Student: The target is the Swiss Army Knife 2H phosphoesterase domain-containing protein from Chlamydiota: MLKKFIQQFALTAVLIATFPHPISAAIDYCVEDQPQVIEQVLQFEQKGILKQKDNGYLYVDVSNDYIKYALPLIEAAGKLVPPNHYTSKKGIGAHISVMYENEQIINEIWEIKELGQEFNFTVKELRTVKLNNNQKMKKLWLIAVEAPELERLRESYGLSPKLKGHDFHITVGSQIPGKPQEQKPVELLKEAA

The starting nanobody, numbered sequentially, is: QVQLQESGGGLVQAGDSLRLSCTTSGSLSDFAAMGWFRQAPGEEREFGASINSDGSTDYADSVKGRFTISRDNAKNTVYLQMNSLKAEDTAVYYCAARRRLRGRPGRFANYWGQGTQVTVSS

Modelled complex:
């Protein structure tokens, strides 16, 4: 009995060794310096309602204004299209992903008690992320948010504070790189000088 | 009550293919989602692939493009087709299923199989 306990403690002590480790070798992103987009989205409510799909996918439902009025202001080299979850009749619209169903299964999470509650976030910045999926290049446009309430929610269920190490965000559109976007007339954006 | 039984594991060489099966004691239509998870020695169990009741699928980045999940409702069976196997795929593979419970929204029961060993030699 005592030898087993000593071996367990020694094994635990070996596992306590610190590793210099990025918290997430996650997806590389670019910060996009387009203040007209951020200025627009800062006028929208920075809160939403926690909801869940039939399969357990957990998200904060946010105003569709984050897509409707931000997407046309984005200057991009290529055609921007809104996300399918926004354009589809049965889509959930603009949202912030909170918890995937697979992490609920593996961590034995049976119920989310906070469904229907309101969660606050703070708009941070506009970002792009490139996805390479079997020779199909795709660029996503995201509004990154800071959401300490969502971090605490995840931790209350025994999860890491961020989903797959990614910052919380609202996906606003996507593009295939290399095709020019139609340019908005500059005079429409000017104040009367 | 719900039983999940995996089959099709074994020893194969790198580059080989293998198909895992998961048969349920109940109808597949009773589950909101089913999937495959795996656990290598000394590691935590990790997600591999899932299929929802509407047929939509999801994959871990480490297996995307090589593994395919599918279902046969008539046989109450979910399959994992594993192609281009690598030594890193060596693990015990677990089938899991998620049933929506009646009553308040957001309540689920999760079920696990006993696991099947897949060993990929180089």
């Amino acid at each position: 009995m005592l030898k087993k306990f000593i071996q367990q403690f020694a094994l635990t002590a070996v596992l306590i060794a610190t590793f210099p480790h990025p918290i997430s070798a996650a997806i590389d992103y670019c910060v996009e310096d387009q203040p007209q987009v951020i200025e627009q989205v800062l006028q929208f409510e920075q809160k939403g309602i926690l909801k869940q799909k039939d399969n357990g996918y957990l998200y904060v439902d946010v105003s569709n204004d984050y897509i409707k009025y931000a997407l046309p202001l984005i200057e991009a080299a290529g055609k921007l299209v809104p996300p399918n979850h926004y354009t589809s009749k049965k889509g959930i619209g603009a949202h912030i992903s909170v918890m995937y169903e697979n992490e609920q299964i593996i961590n034995e999470i049976w119920e989310i008690k906070e469904l229907g509650q309101e969660f606050n976030f703070t708009v941070k910045e506009l970002r792009t992320v490139k996805l390479n999926n079997n020779q199909k290049m795709k660029k996503l446009w995201l509004i990154a948010v800071e959401a300490p309430e969502l971090e605490r929610l995840r931790e209350s269920y025994g999860l890491s504070p961020k989903l797959k190490g990614h910052d919380f965000h609202i996906t606003v559109g996507s593009q295939i790189p290399g095709k020019p976007q139609e340019q908005k007339p500059v005079e429409l954006l000017k104040e009367a000088a | 009550q719900v039983q999940l039984q995996e089959s099709g594991g074994g020893l194969v060489q790198a580059g080989d293919s293998l198909r895992l099966s998961c048969t349920t004691s109940g109808s597949l239509s009773d589950f909101a989602a089913m999937g495959w998870f795996r656990q290598a020695p000394g590691e935590e169990r990790e997600f591999g692939a899932s299929i929802n009741s509407d047929g939509s699928t999801d994959y871990a980045d480490s297996v995307k493009g090589r593994f395919t999940i599918s279902r046969d409702n008539a046989k109450n069976t979910v399959y994992l087709q594993m192609n281009s196997l690598k030594a890193e795929d060596t693990a015990v593979y677990y089938c899991a299923a998620r049933r929506r419970l009646r009553g308040r929204p957001g309540r689920f029961a999760n079920y696990w199989g006993q696991g099947t060993q897949v060993t990929v030699s180089s």

Tutor: All structures and outcomes here are computed predictions rather than measurements, and real binding may differ.

Student: The first round changes the binder's alanine 109 to tyrosine, in CDR3. Is that neutral for binding?

Tutor: No, it's predicted to be very detrimental. Ala109 only grazes the target's Trp110, and with tyrosine the binder has no reliable placement. There may be too little room for the ring.

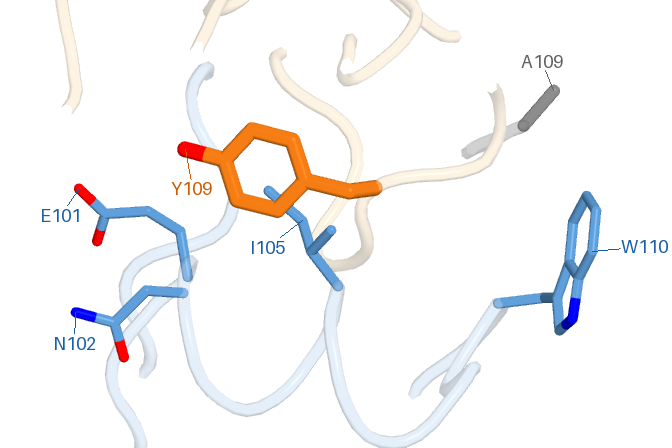
Alanine 109 to tyrosine, overlaid on the earlier pose, with the old side chain gray, the new orange, and target residues including Ile105 and Trp110 blue. Throughout, dashed lines are the polar contacts of just the one model drawn; a bond that most other predictions lack is treated as absent in the text.

Student: I only have budget for improvements. Does alanine 33 to tryptophan, in CDR1, qualify?

Tutor: It qualifies; predicted binding goes up sharply. Ala33 makes no lasting contact, whereas Trp33 rests against the target's Glu101, Asn102 and Ile105. Its broad ring probably covers helix surface that a methyl group cannot reach. Although binder Arg100 loses its packing against target Asp54, this becomes the reference, the design that edits build on.

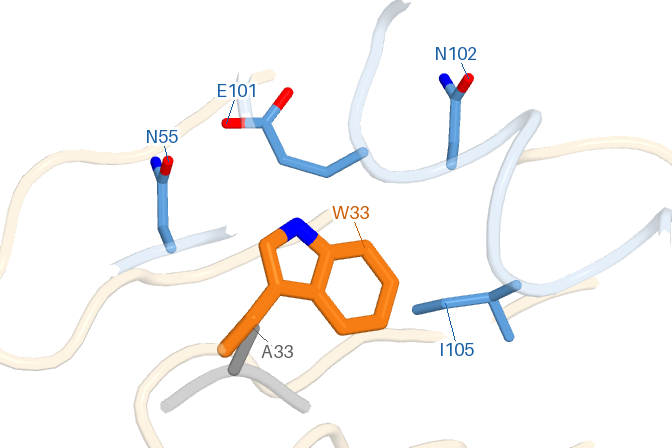
Alanine 33 to tryptophan, with target Glu101, Asn102 and Ile105.

Student: Is alanine 32 to leucine in CDR1, with arginine 98 to glycine in CDR3, an upgrade or a downgrade?

Tutor: A large predicted downgrade. Ala32 touches target Asn55, while Arg98 lies against target Gln104 and Ile105 and hydrogen-bonds to Gln104 and the target's Ile109 backbone. The variant has no convincing bound arrangement, and this round cannot separate the two edits.

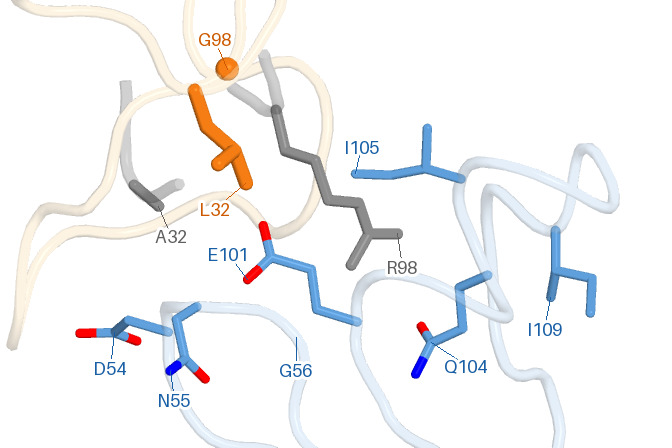
Arginine 98 to glycine and alanine 32 to leucine, with target Asn55, Gln104 and Ile105.

Student: Relative to the reference, is arginine 98 to asparagine alone predicted to make binding tighter or looser?

Tutor: Much looser, by prediction, with no dependable pose. Asparagine can form hydrogen bonds, but is probably too short to span the target's Gln104 and Ile109 as arginine does.

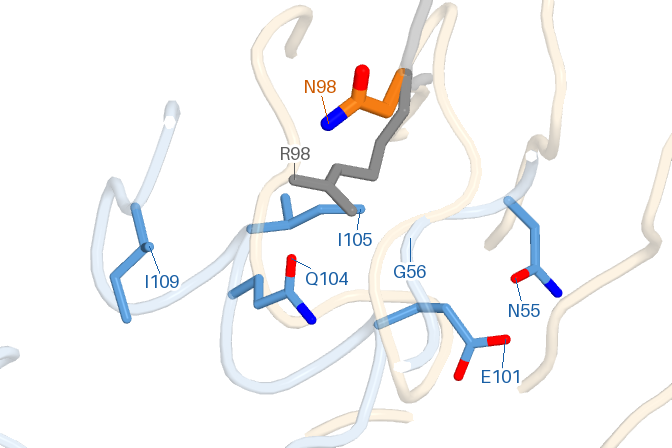
Arginine 98 to asparagine, overlaid on the earlier pose, with target Gln104 and Ile109.

Student: Describe the change in predicted affinity from alanine 32 to serine.

Tutor: It holds about steady. Serine trades contact with target Asn55 for packing against target Asp54 and a hydrogen bond to its backbone. Meanwhile binder Trp33 picks up target Asn55 and loses Asn102. The exchanges seem to cancel, and the reference keeps alanine.

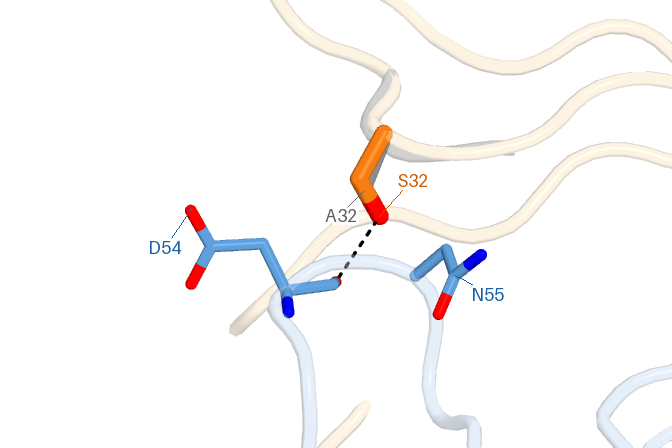
Alanine 32 to serine, with the old binder overlaid on the new pose beside target Asp54 and Asn55.

Student: Is weaker binding predicted for arginine 98 to tyrosine?

Tutor: Yes, much weaker binding is predicted, and the placement becomes uncertain. Bulk alone apparently cannot replace the flexible, positively charged side chain that bonds to target Gln104 and Ile109.

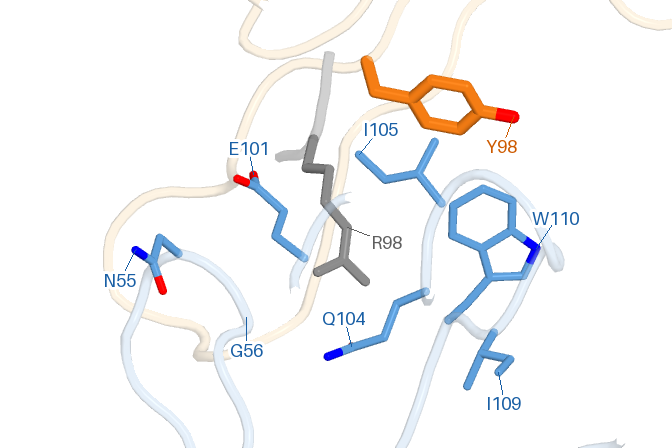
Arginine 98 to tyrosine, with target Gln104, Ile105 and Ile109.

Student: Is glycine 106 to lysine, in CDR3, a neutral change?

Tutor: No, it's predicted to be beneficial. Glycine's backbone hydrogen bond with target Ile112 gives way to a salt bridge with target Asp54, a hydrogen bond to the target's Gln52 backbone, and packing against its Gln52 and Leu115. Nearby, binder Pro105 settles against target Glu111, while binder Arg104 loses its salt bridge there. Lysine's reach and charge plausibly outweigh the losses, and it joins the reference.

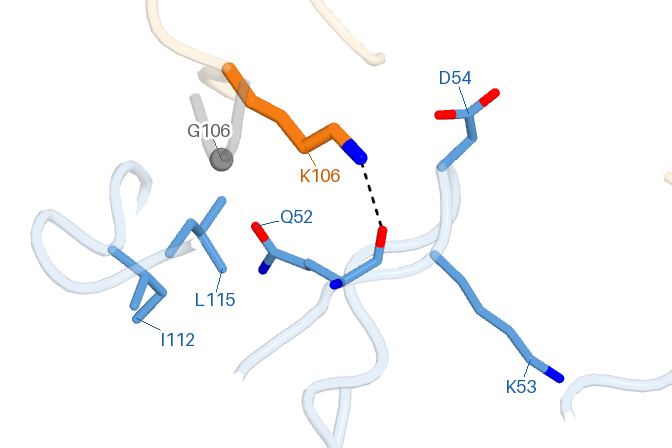
Glycine 106 to lysine, with target Gln52, Asp54 and Leu115.

Student: Does alanine 32 to valine earn a place in my budget?

Tutor: It doesn't; predicted binding is flat. Both side chains touch target Asn55, and valine's extra carbons find no new partner. Alanine stays.

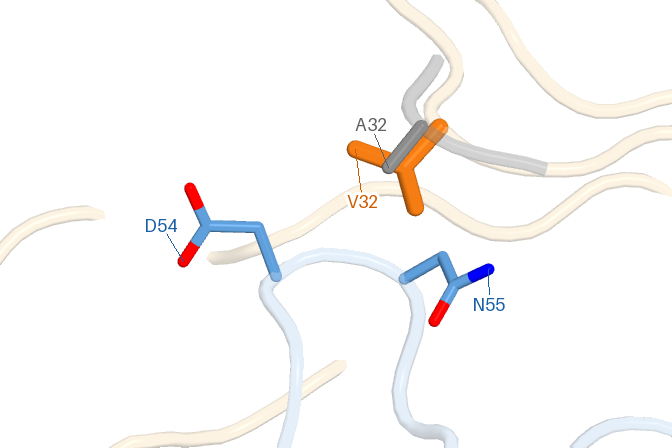
Alanine 32 to valine, with target Asp54 and Asn55.

Student: Is arginine 100 to glycine, in CDR3, an upgrade or a downgrade?

Tutor: A steep downgrade in modelled binding. Glycine cannot keep arginine's salt bridge to target Asp54, and no trustworthy pose emerges. The missing charge, a floppier loop or both could be responsible.

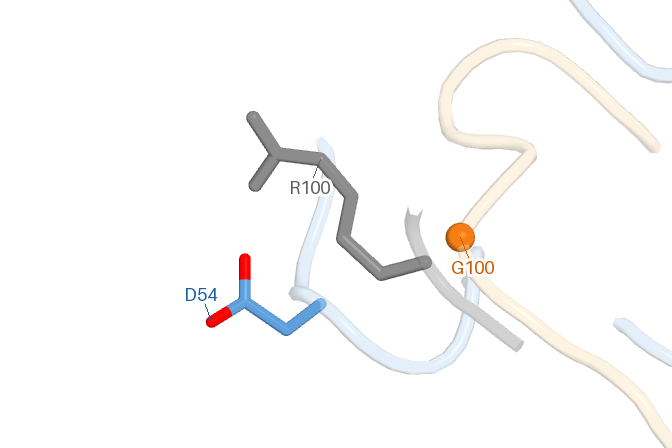
Arginine 100 to glycine, overlaid on the earlier pose, with target Asp54.

Student: Is arginine 98 to serine expected to make a tighter or a looser binder than the reference?

Tutor: A far looser one, as modelled. Serine still touches target Ile105 but loses the hydrogen bonds to target Gln104 and Ile109. The binder shifts, and new packing between its Arg100 and target Asp54 apparently cannot compensate.

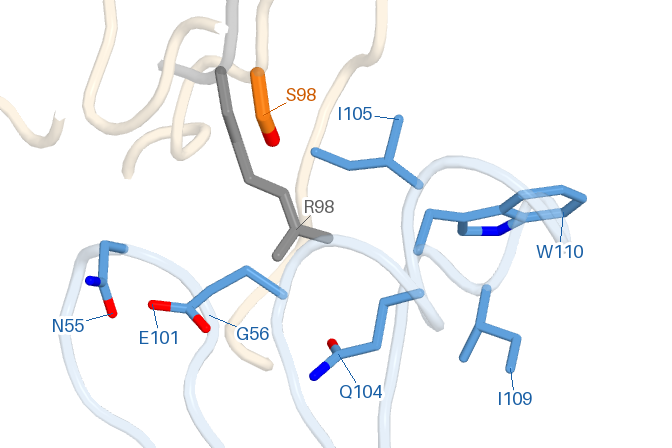
Arginine 98 to serine, with target Gln104, Ile105 and Ile109.

Student: How does predicted affinity change with phenylalanine 108 to leucine plus asparagine 110 to arginine, both in CDR3?

Tutor: It falls steeply. Phe108 lies against the target's Gln52, Asp54, Asn55 and Gly56 and shares a backbone hydrogen bond with target Trp110; leucine merely brushes that tryptophan. Arg110 keeps asparagine's contact with target Ile105 and adds target Trp110. The binder moves, bringing its Ala32 and Leu101 against target Asp54, while its Arg98 and Lys106 lose their bonds to the target backbone. Losing the aromatic ring is a plausible cause, but neither edit is isolated.

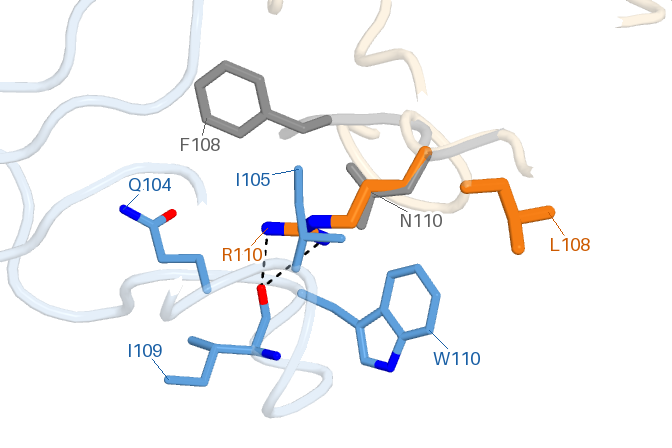
Phenylalanine 108 to leucine and asparagine 110 to arginine, with the old binder overlaid on the new pose beside target Ile105 and Trp110.

Student: Would one expect asparagine 110 to proline to bind less well than the reference?

Tutor: Yes, far weaker binding is expected. Proline retains target Ile105 and gains target Trp110, but the pose changes. Binder Leu101 gains a backbone hydrogen bond with target Asp54, while binder Lys106 loses its hold on target Gln52 and Asp54. Proline's rigid backbone may be reshaping CDR3.

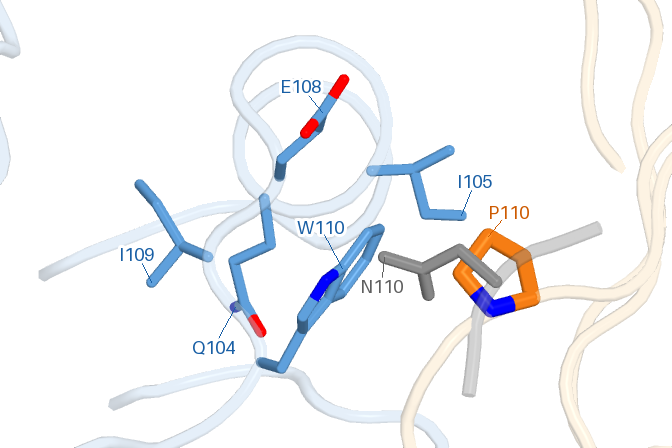
Asparagine 110 to proline, with target Ile105 and Trp110.

Student: Is alanine 32 to valine together with asparagine 110 to aspartate neutral?

Tutor: No, the pair is predicted to help, and both enter the reference. Val32 touches target Asn55 as alanine does. Asp110 stays against target Ile105 and adds a hydrogen bond to target Trp110, though packing is lost between binder Arg98 and target Gln104, and between binder Lys106 and target Leu115. Since valine alone is neutral, the gain probably comes from aspartate, a strong hydrogen-bond acceptor of about asparagine's size.

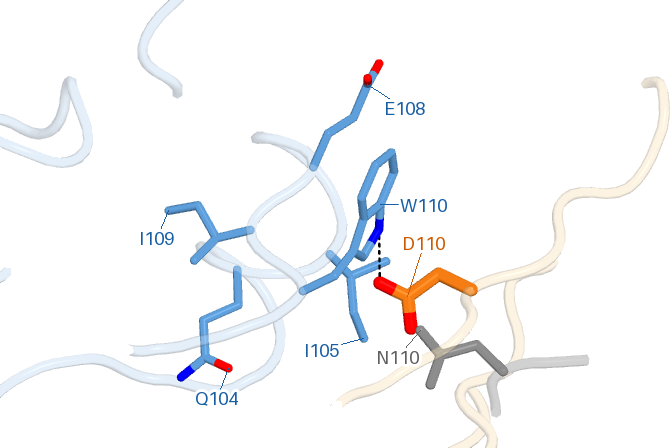
Asparagine 110 to aspartate, with target Ile105 and Trp110.

Student: Does valine 32 to phenylalanine with arginine 98 to threonine qualify for my budget?

Tutor: It doesn't; predicted binding drops sharply, with no credible pose. Threonine probably cannot reproduce arginine's bonds to target Gln104 and Ile109. Phenylalanine might also crowd target Asn55, but its share is unknown.

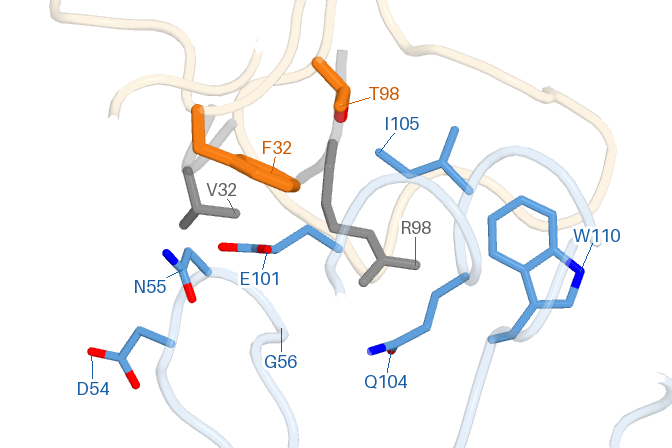
Arginine 98 to threonine and valine 32 to phenylalanine, with target Asn55, Gln104 and Ile105.

Student: And arginine 98 to aspartate: upgrade or downgrade?

Tutor: A major predicted downgrade, and the binder cannot be placed with confidence. Aspartate is short and negative, and cannot donate hydrogen bonds as arginine presumably does to target Gln104 and the Ile109 backbone.

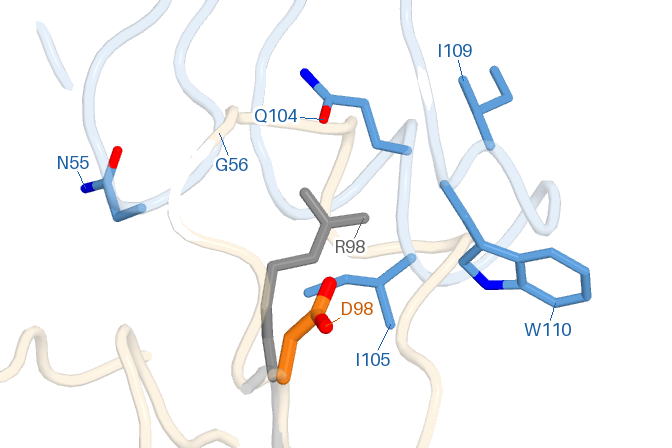
Arginine 98 to aspartate, overlaid on the earlier pose, with target Gln104 and Ile109.

Student: Is predicted binding tighter or looser with serine 56 to aspartate, in CDR2?

Tutor: Neither; computed affinity roughly matches the reference, which stays unchanged. Neither side chain touches the target consistently. Binder Asn52 loses its hydrogen bond to target Asn55, at little apparent cost.

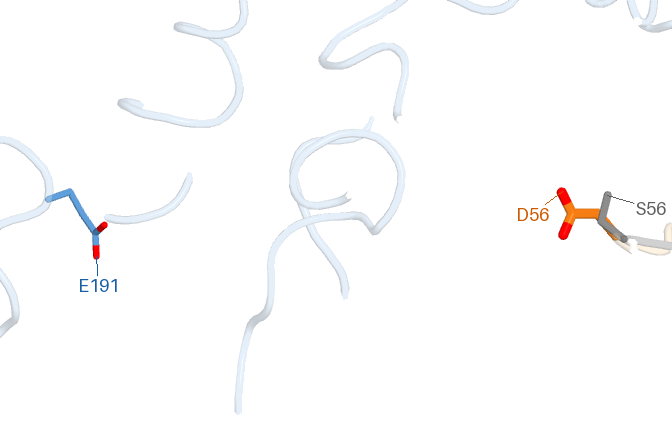
Serine 56 to aspartate, with target Glu191.

Student: Describe what valine 32 to methionine plus lysine 106 to serine does to predicted affinity.

Tutor: It falls a long way, and no reliable complex emerges. Serine cannot form lysine's salt bridge to target Asp54 and may not reach target Gln52, while methionine may fit poorly where valine meets target Asn55. Either edit could contribute.

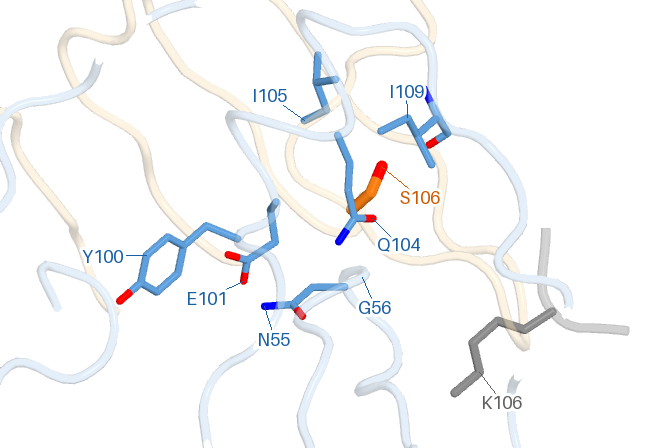
Lysine 106 to serine, overlaid on the earlier pose, with target Asn55, Glu101 and Ile105.

Student: Which design comes out best overall?

Tutor: The one carrying Val32, Trp33, Lys106 and Asp110, which has a confidently modelled interface and is predicted to bind far better than the start: QVQLQESGGGLVQAGDSLRLSCTTSGSLSDFVWMGWFRQAPGEEREFGASINSDGSTDYADSVKGRFTISRDNAKNTVYLQMNSLKAEDTAVYYCAARRRLRGRPKRFADYWGQGTQVTVSS

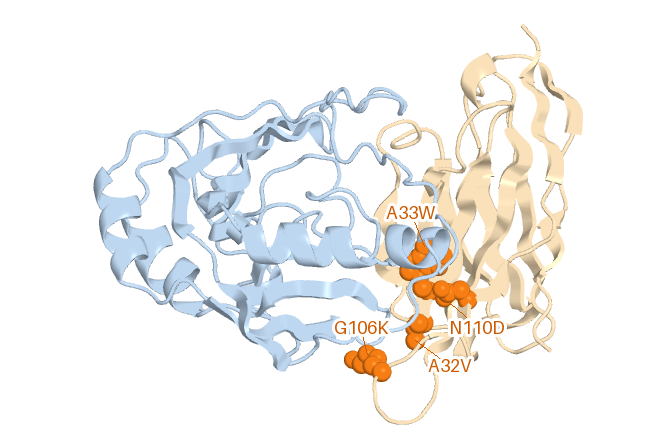
The whole final complex, with the target pale blue, the binder pale orange and side chains that differ from the start as orange spheres.

Student: So what does this target want from a binder?

Tutor: The predictions favor large side chains over the target helix from Glu101 to Ile106: the binder's Trp33, alongside framework Phe37, Arg45, Phe47 and Trp112. They favor arginine at binder position 98 for long-reaching hydrogen bonds, and a small acceptor, aspartate, at 110 facing target Trp110. Against the target's Gln52 to Gly56 stretch, they favor positive charges at binder positions 100 and 106 to pair with target Asp54, and probably an aromatic ring at 108.

Binder position 32 tolerates alanine, serine or valine, and 56 accepts aspartate without gain; larger residues at 32 appear only in paired edits, so their effect is unresolved. The predictions argue against replacing the binder's Arg98, stripping the side chain from its Arg100, or putting tyrosine at its position 109 or proline at 110.